The target is the IIA subunit of a lactose/cellobiose transporter from Bacillota, part of the phosphotransferase system, which moves sugars into the cell while phosphorylating them.

Target sequence: MEDEKQVESFTLILHSGNAKSSAMEAIRAANQGNYELAENKLQEANEELTIAHQMQTDLLTKMSRGEEVKVDILMVHAQDHLSSAILINDLAKQLIAMEKEIQELKAVIHEQRKA

The site is a surface built from helices. Its greasy part includes Val7, Phe10, Ile13, Leu14, Met24 and Ile88. Around it lie charged and polar groups: Asp3, Gln6, Asn18, Lys20, Arg28, Glu48, His77 and His81. The binder is a 78-residue minibinder that meets this surface mainly through its helices 2 and 3.

Starting binder sequence: DRRERALDEIEEILRMVRREIRRMSGSSGDLRGIFEEALRSLERRLRGVESDDDDFVARDLAEDAKITYVVARAIAAR

Here is the predicted structure of the unmutated complex.
Amino acid sequence: MEDEKQVESFTLILHSGNAKSSAMEAIRAANQGNYELAENKLQEANEELTIAHQMQTDLLTKMSRGEEVKVDILMVHAQDHLSSAILINDLAKQLIAMEKEIQELKAVIHEQRKA
Amino acid sequence: DRRERALDEIEEILRMVRREIRRMSGSSGDLRGIFEEALRSLERRLRGVESDDDDFVARDLAEDAKITYVVARAIAAR
Repeated sequence: MEDEKQVESFTLILHSGNAKSSAMEAIRAANQGNYELAENKLQEANEELTIAHQMQTDLLTKMSRGEEVKVDILMVHAQDHLSSAILINDLAKQLIAMEKEIQELKAVIHEQRKA
Repeated sequence: DRRERALDEIEEILRMVRREIRRMSGSSGDLRGIFEEALRSLERRLRGVESDDDDFVARDLAEDAKITYVVARAIAAR
């Protein structure tokens, strides 16, 4: 039905948006020095992406069975959302790693000041 | 300030989403749970927005809230 296809596209948007939000929260937590929270938020982002990827896989499975899969504006937007969520999640991991190294260097500098 | 007004707008959109969810009945009512989950997620994201977050965070949330409202309204209208 038309409603079920709209809901599928919407749900993909939802999980992609949640993933982007959690990845941005992870970056903020790392900037504040809370690396445990940052890792927890990255884990949440990965869980949302796993759901979104499964939904994408389900669409490809329908196509492989010969079922018609119509692509409308909402589905195009959903694919854009998923793509940007994947990219932001990958970048968040790199940014957090860089922040950790910066804070480790700051700690070394503080320790040297005691001498 | 501009950020505070943006967040108030998102909050208003989420109130509109809640009203549309309450109007879902019949076959539309079978979908209510999906939109209730969406609303909870959007509300959590809104509470998590900080004053030092990039404008991207608020803009992205606003877009998702608007899409949620448009879809919920379409489903509730049946």

All structures and binding effects here are computed by models, not measured at the bench. Each mutant is compared with the template, the best-scoring design so far. Try to guess each outcome before reading it.

## Mutant 1: Phe35 and Arg78

Two swaps: methionine in place of Phe35 and methionine in place of Arg78. In the template, Phe35 on helix 2 lies against the target's Phe10, while Arg78, at the chain's end, forms a salt bridge with the target's Asp3.

The mutant scores far below the template, which stays. The model finds no reliable placement for it, so there are no new contacts to read. Losing the positive charge opposite Asp3 probably hurts, but the swaps come as a pair and the blame can't be divided.

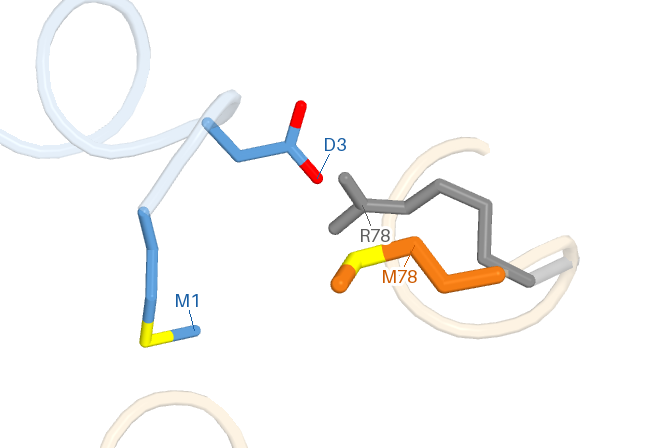
Close-up of methionine in place of Arg78, with the old side chain gray, the new one orange and the target's Met1 and Asp3 blue. Here and below, any dashes link polar atoms that lie close in one sampled model; some don't hold up in repeat predictions, and the text doesn't count them.

## Mutant 2: Ala38 and Arg45

Here tryptophan goes in place of Ala38 and histidine in place of Arg45. Both sit on helix 2. Ala38 touches the target's Phe10 and Leu14; Arg45 lies along the target's Gly17 and Ser21.

Binding is predicted to weaken severely, and the template is kept. Again the model settles on no trustworthy pose. A likely reason is size: tryptophan is far bulkier than the alanine that fits between binder and target here. The histidine swap may contribute too.

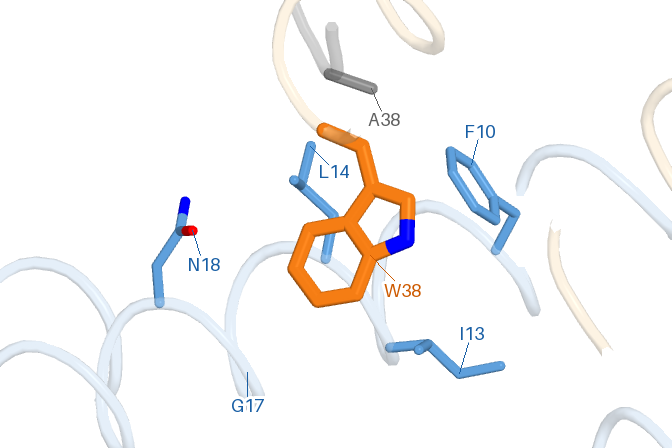
Close-up of tryptophan in place of Ala38, with the target's Phe10, Ile13, Leu14, Gly17 and Asn18.

## Mutant 3: Glu4 and Glu63

The swaps are glutamine in place of Glu4 and aspartate in place of Glu63. Glu4, on helix 1, has no lasting contact with the target. Glu63, on helix 3, hydrogen-bonds to the target's His77.

This mutant scores below the template, so the template remains. Asp63 loses the His77 contact. Aspartate keeps the charge but is shorter, which may be why. Elsewhere the binder's Ser41 gains a hydrogen bond to the target's Asn18, but Gly48 loses its backbone hydrogen bond to Arg28 and Phe56 its contact with Ile88.

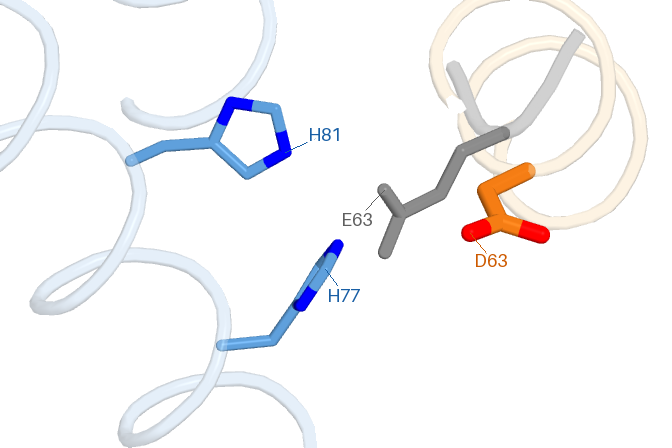
Close-up of aspartate in place of Glu63, with the target's His77 and His81.

## Mutant 4: Phe56 and Ile67

Arginine goes in place of Phe56, and leucine in place of Ile67. Both are on helix 3: Phe56 nestles against the target's Met24 and Ile88, and Ile67 rests on the target's His77.

The mutant is predicted to weaken binding by a large margin; the template is unchanged. No dependable pose emerges. Arginine puts a charge where the template has an aromatic ring facing two greasy target residues, a probable cause. The leucine swap is much milder, but its share is unknown.

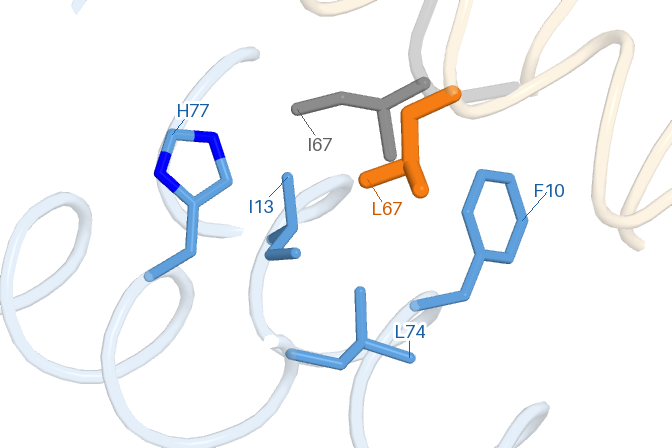
Close-up of leucine in place of Ile67, with the target's Phe10, Ile13, Leu74 and His77.

## Mutant 5: Glu63

A single swap: glutamine in place of Glu63, the helix 3 residue that hydrogen-bonds to the target's His77.

It scores far below the template, which carries on as before, and the model can't place the mutant with confidence. Because nothing else changes, the effect belongs to this swap. Glutamine is almost the same size as glutamate but uncharged, so the negative charge beside His77 seems to matter.

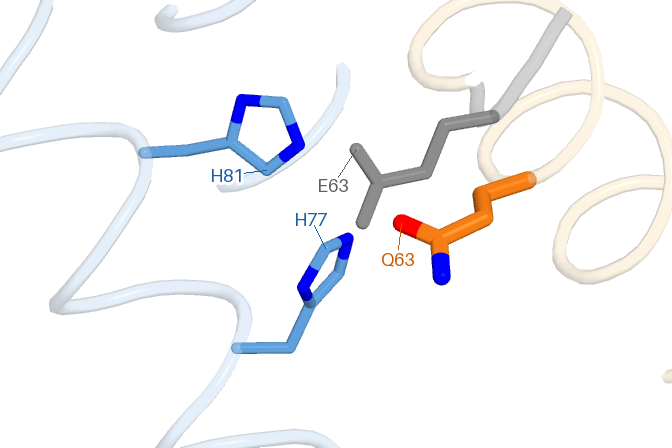
Close-up of glutamine in place of Glu63, with the target's His77 and His81.

## Mutant 6: Thr68

Another single swap, alanine in place of Thr68. This helix 3 residue sits against the target's Phe10.

The mutant is predicted to strengthen binding and becomes the new template. Ala68 still touches Phe10, now without a polar hydroxyl, which may suit the aromatic ring better. On helix 2, Ser41 gains a hydrogen bond to the target's Asn18, Leu42 reaches Leu14 and Arg45 touches Asn18. Ile67 gives up its contact with His77.

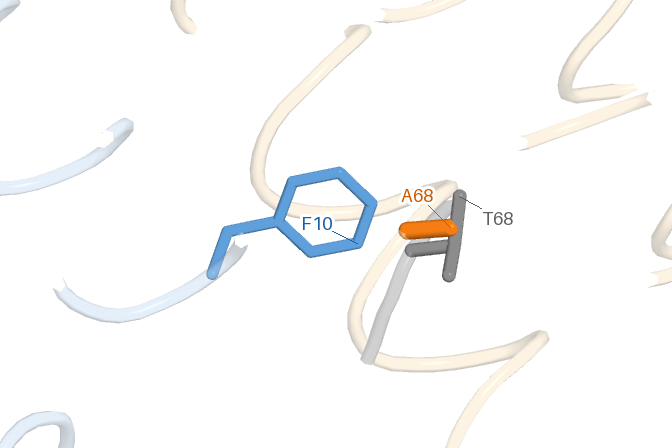
Close-up of alanine in place of Thr68, with the target's Phe10.

## Mutant 7: Ser41, Leu42 and Ile67

Three swaps: proline in place of Ser41, valine in place of Leu42 and valine in place of Ile67. In the template, Ser41 hydrogen-bonds to the target's Asn18, Leu42 touches Leu14 and Ile67 touches Ile13.

Scoring far below, the mutant leaves the template in place. No firm pose is available. Proline tends to disrupt the middle of a helix, and Ser41 lies within helix 2, so it is a natural suspect. The two valines, each smaller than the residue it replaces, could also contribute.

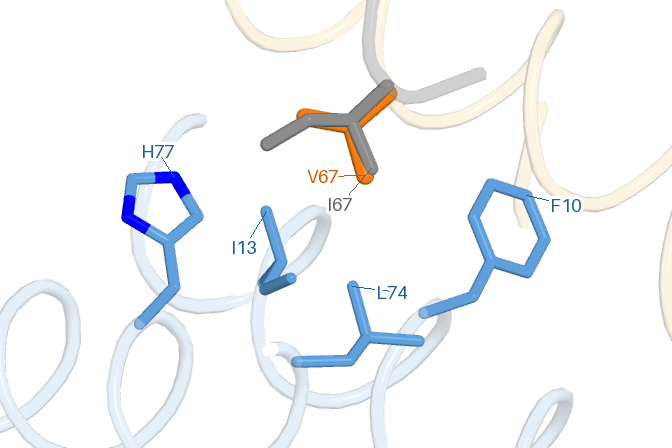
Close-up of valine in place of Ile67, with the target's Phe10, Ile13, Leu74 and His77.

## Mutant 8: Asp60 and Ala74

The swaps, both on helix 3, are glutamate in place of Asp60 and lysine in place of Ala74. Asp60 forms a salt bridge with the target's Lys20; Ala74 makes only marginal contact with the target's Gln6.

This one scores above the template and replaces it. Glu60 keeps the salt bridge. Lys74 now hydrogen-bonds to Gln6 and lies against it, and neighboring Ile75 gains contact with Asp3 and Val7. The longer, polar lysine probably helps by reaching Gln6, though the pair was tested only together.

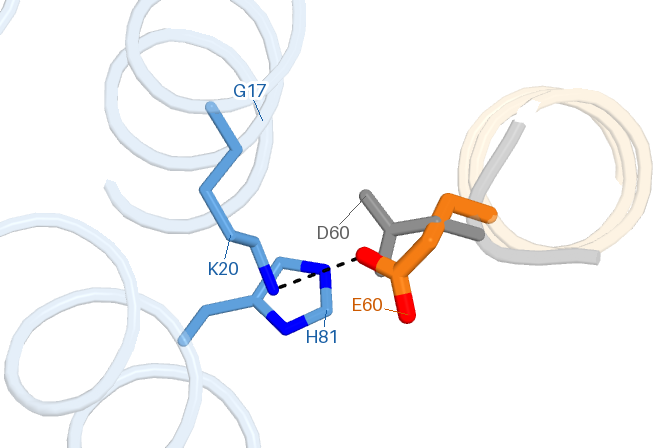
Close-up of glutamate in place of Asp60, with the target's Gly17, Lys20 and His81.

## Mutant 9: Glu50 and Asp64

Glutamine goes in place of Glu50 and asparagine in place of Asp64. Glu50, near the end of helix 2, lies against the target's Arg28. Asp64, on helix 3, hydrogen-bonds to the target's His81.

Predicted binding drops sharply, and the template stays. Gln50 has no stable target contact, and Asn64 leaves His81 to sit against Leu14. Arg45 shifts as well, picking up Ser22 and Glu25 but losing Gly17 and Ser21. Both swaps remove a negative charge near a basic or potentially basic target residue, a plausible shared cause.

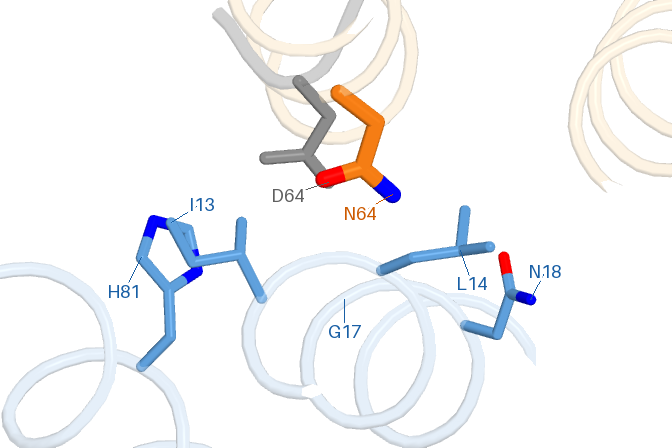
Close-up of asparagine in place of Asp64, with the target's Ile13, Leu14, Gly17, Asn18 and His81.

## Mutant 10: Glu37 and Gly48

On helix 2, tyrosine goes in place of Glu37 and alanine in place of Gly48. Glu37 has no steady target contact; Gly48 hydrogen-bonds to the target's Arg28 through its backbone.

The mutant scores above the template and takes over. Tyr37 covers the target's Leu14 and His15 and hydrogen-bonds to Glu48. Ala48 loses the Arg28 bond but touches Glu25. Tyrosine offers both an aromatic surface and a hydroxyl, which probably accounts for some of the gain; the alanine's share is unresolved.

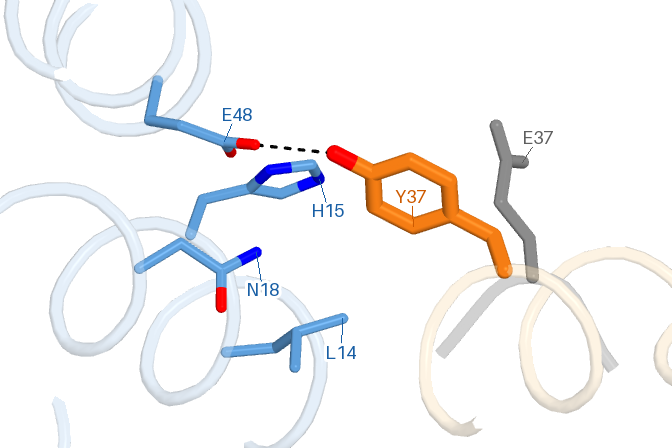
Close-up of tyrosine in place of Glu37, with the target's Leu14, His15, Asn18 and Glu48.

## Mutant 11: Asp30 and Ile34

Two conservative swaps on helix 2: glutamate in place of Asp30, which has no lasting target contact, and valine in place of Ile34, which lies against the target's Val7.

The score is essentially level with the template, which is retained. Glu30 still makes no steady contact. Val34 keeps only a light touch on Val7 and Thr11, as its smaller side chain might suggest. Evidently that loss is tolerated, or offset by something the contacts don't show.

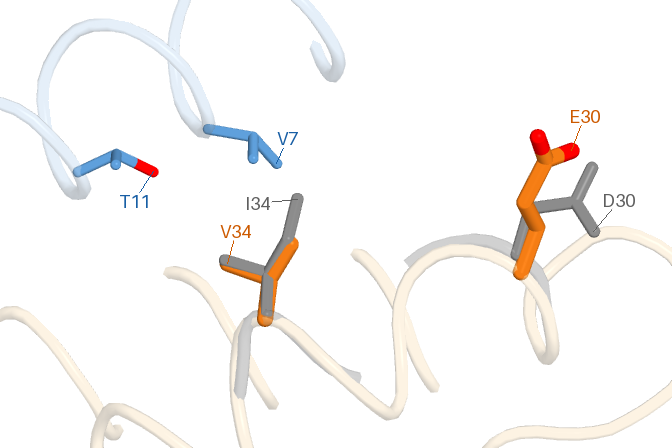
Close-up of valine in place of Ile34 and glutamate in place of Asp30, with the target's Val7 and Thr11.

## Mutant 12: Phe35 and Asp64

Tyrosine goes in place of both Phe35 and Asp64. Phe35 now touches the target's Val7 as well as Phe10, and Asp64 holds its hydrogen bond to His81.

The mutant is predicted to weaken binding greatly, so the template is not replaced. Its pose is too uncertain to interpret. At position 64, a large neutral ring replaces a small negative charge, which may well be costly; at position 35, the change only adds a hydroxyl. The pairing prevents a clean verdict on either.

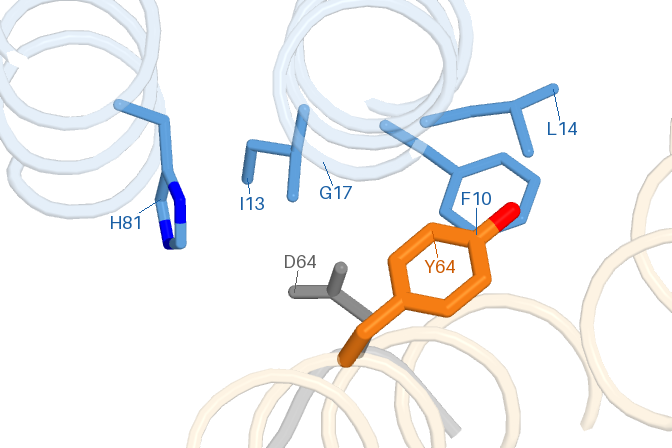
Close-up of tyrosine in place of Asp64, with the target's Phe10, Ile13, Leu14, Gly17 and His81.

## Mutant 13: Phe35 and Ala68

Methionine goes in place of Phe35 and lysine in place of Ala68. The two template residues share the target's Phe10, and Phe35 also touches Val7.

It scores far below, and the template holds. The model offers no pose worth reading. Lysine brings a long, charged chain to a spot where a small, nonpolar one faces Phe10, so it is a likely culprit, with the loss of the aromatic ring at position 35 a possible second.

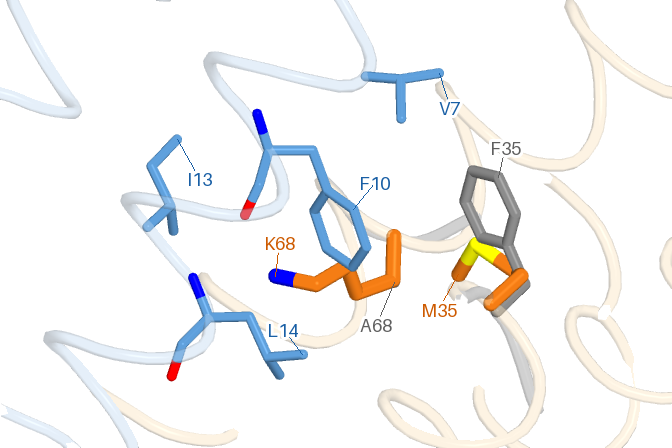
Close-up of methionine in place of Phe35 and lysine in place of Ala68, laid onto the earlier design's pose, with the target's Val7, Phe10, Ile13 and Leu14.

## Mutant 14: Phe35, Tyr37 and Asp54

Three swaps: tyrosine in place of Phe35, lysine in place of Tyr37 and glutamate in place of Asp54. Phe35 touches the target's Val7 and Phe10; Tyr37 covers Leu14 and His15 and bonds to Glu48; Asp54, in the loop, rests on Arg28.

Predicted binding falls steeply, and the template survives. Tyr35 keeps Phe10 but loses Val7, while Lys37 and Glu54 have no steady contact. The binder's Asp53 gains a salt bridge with Arg28, but Arg45 loses its hydrogen bond to Asn18. Losing Tyr37's aromatic surface probably matters, though three swaps share the result.

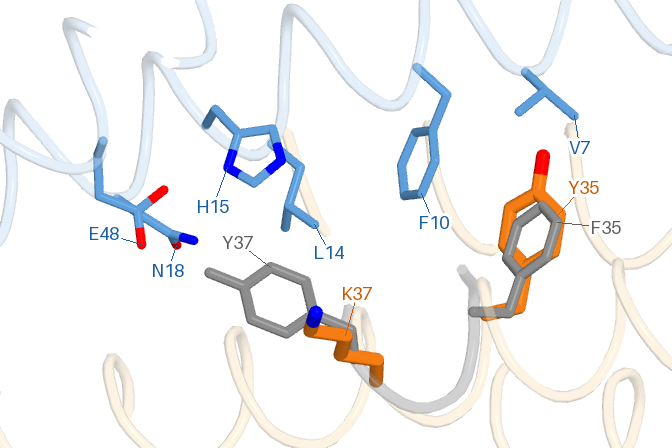
Close-up of tyrosine in place of Phe35 and lysine in place of Tyr37, with the target's Val7, Phe10, Leu14, His15, Asn18 and Glu48.

## Mutant 15: Ile75

One swap: histidine in place of Ile75, near the end of helix 3, where it touches the target's Asp3 and Val7.

The mutant scores below the template, which stays. His75 keeps both neighbors and even adds a hydrogen bond to the backbone of Asp3. However, the binder's Phe35 and Val71 both lose contact with Val7. A more polar side chain may simply suit this greasy patch less well than isoleucine.

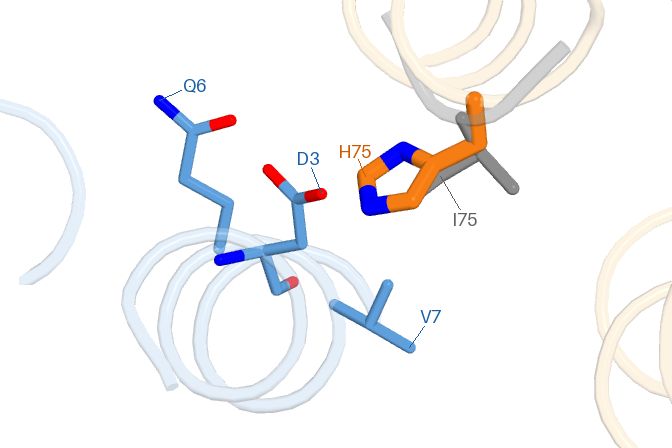
Close-up of histidine in place of Ile75, with the target's Asp3, Gln6 and Val7.

## Mutant 16: Leu31, Leu42 and Asp52

The swaps are alanine in place of Leu31, phenylalanine in place of Leu42 and serine in place of Asp52. Leu31 grazes the target's Val7, Leu42 sits on Leu14, and Asp52, in the loop, lies against Arg28.

The trio is predicted to strengthen binding and becomes the template. Ala31 has no steady contact, but Phe42 covers both Phe10 and Leu14, and Ser52 hydrogen-bonds to Arg28. Ile34 moves from Val7 to Phe10, and Phe35 loses Val7. The larger aromatic surface at position 42 is a reasonable explanation, not an isolated one.

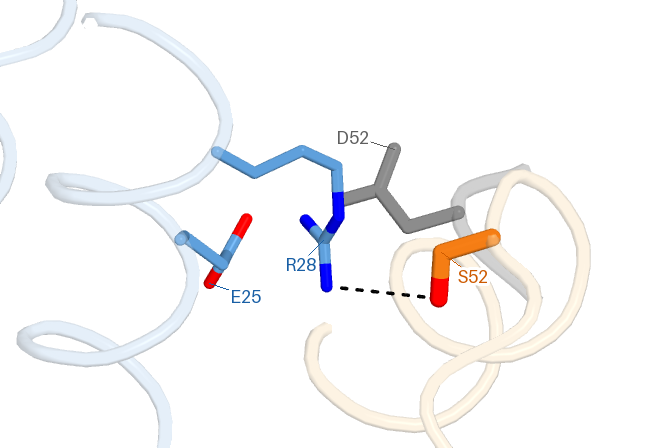
Close-up of serine in place of Asp52, with the target's Glu25 and Arg28.

## Mutant 17: Glu60 and Lys74

On helix 3, aspartate goes in place of Glu60 and phenylalanine in place of Lys74. Glu60 has its salt bridge with the target's Lys20; Lys74 hydrogen-bonds to Gln6 and lies against it.

This mutant scores below the template, so nothing is carried forward. Asp60 keeps the salt bridge. Phe74 still touches Gln6 but can't hydrogen-bond through its side chain, a likely part of the cost. Val71 also loses contact with Val7.

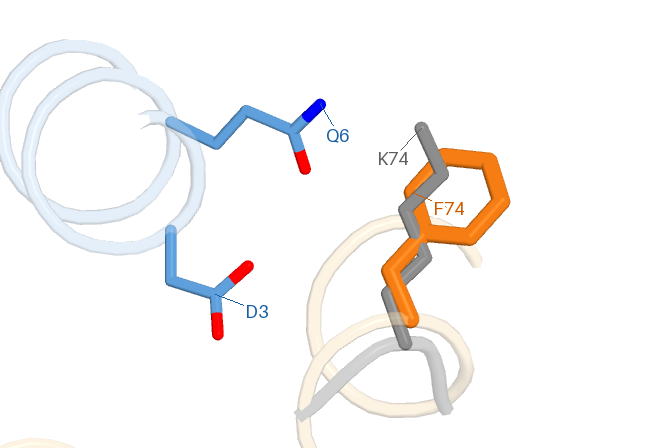
Close-up of phenylalanine in place of Lys74, with the target's Asp3 and Gln6.

## Mutant 18: Ser41 and Arg45

Both swaps are on helix 2: asparagine in place of Ser41 and alanine in place of Arg45. Ser41 hydrogen-bonds to the target's Asn18; Arg45 does too, while also touching Gly17 and Ser21.

Binding is predicted to weaken heavily, and the template stands. No confident placement is found. Alanine is too short and nonpolar to replace arginine's contacts, which probably counts, but the asparagine may share the blame.

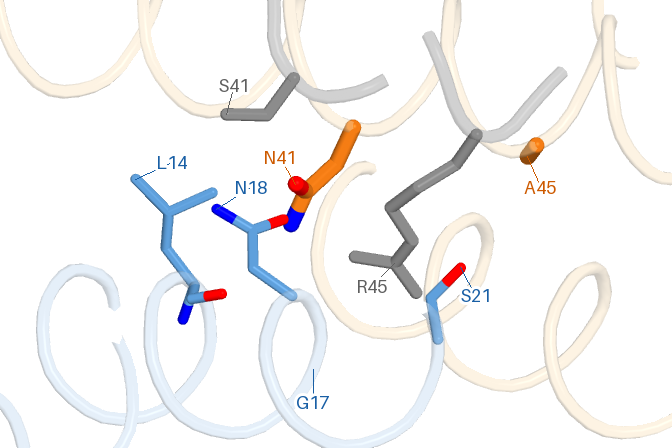
Close-up of alanine in place of Arg45 and asparagine in place of Ser41, laid onto the earlier design's pose, with the target's Leu14, Gly17, Asn18 and Ser21.

## The best design

The best design is mutant 16, predicted to bind far more strongly than the starting binder.

Final binder sequence: DRRERALDEIEEILRMVRREIRRMSGSSGDARGIFEYALRSFERRLRAVESSDDDFVARELAEDAKIAYVVARKIAAR

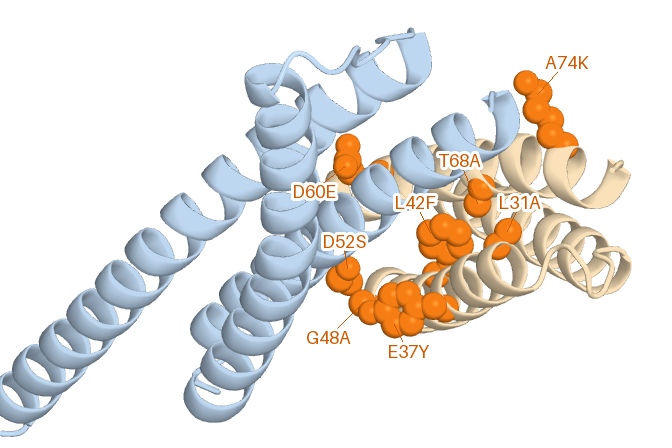
The whole final complex, target pale blue and binder pale orange, with the side chains that differ from the start as orange spheres.

## What this target wants from a binder

The predictions favor a greasy center with matched polar contacts around it. Over the target's Phe10 and Leu14, they favor phenylalanine at binder positions 35 and 42 and small alanines at 38 and 68. Only the alanine at 68 was isolated, and only against threonine. Tyrosine at 37 looks useful beside Leu14, His15 and Glu48. Isoleucine at 75 beats histidine near Val7, while position 34 seems to tolerate valine.

Around the rim, charge and reach matter. Glutamate at 63, facing His77, has the clearest support: glutamine alone is predicted to be much worse. Aspartate at 64, facing His81, is favored less certainly. An acid at 60 suits Lys20, lysine at 74 suits Gln6, and arginines at 45 and 78 suit Asn18 and Asp3, all judged from combined swaps. Near Arg28, both serine at 52 and aspartate at 54 make contact in the best design.

The patterns to avoid are bulk or charge against Phe10, loss of the acid beside His77, and, more tentatively, proline within helix 2.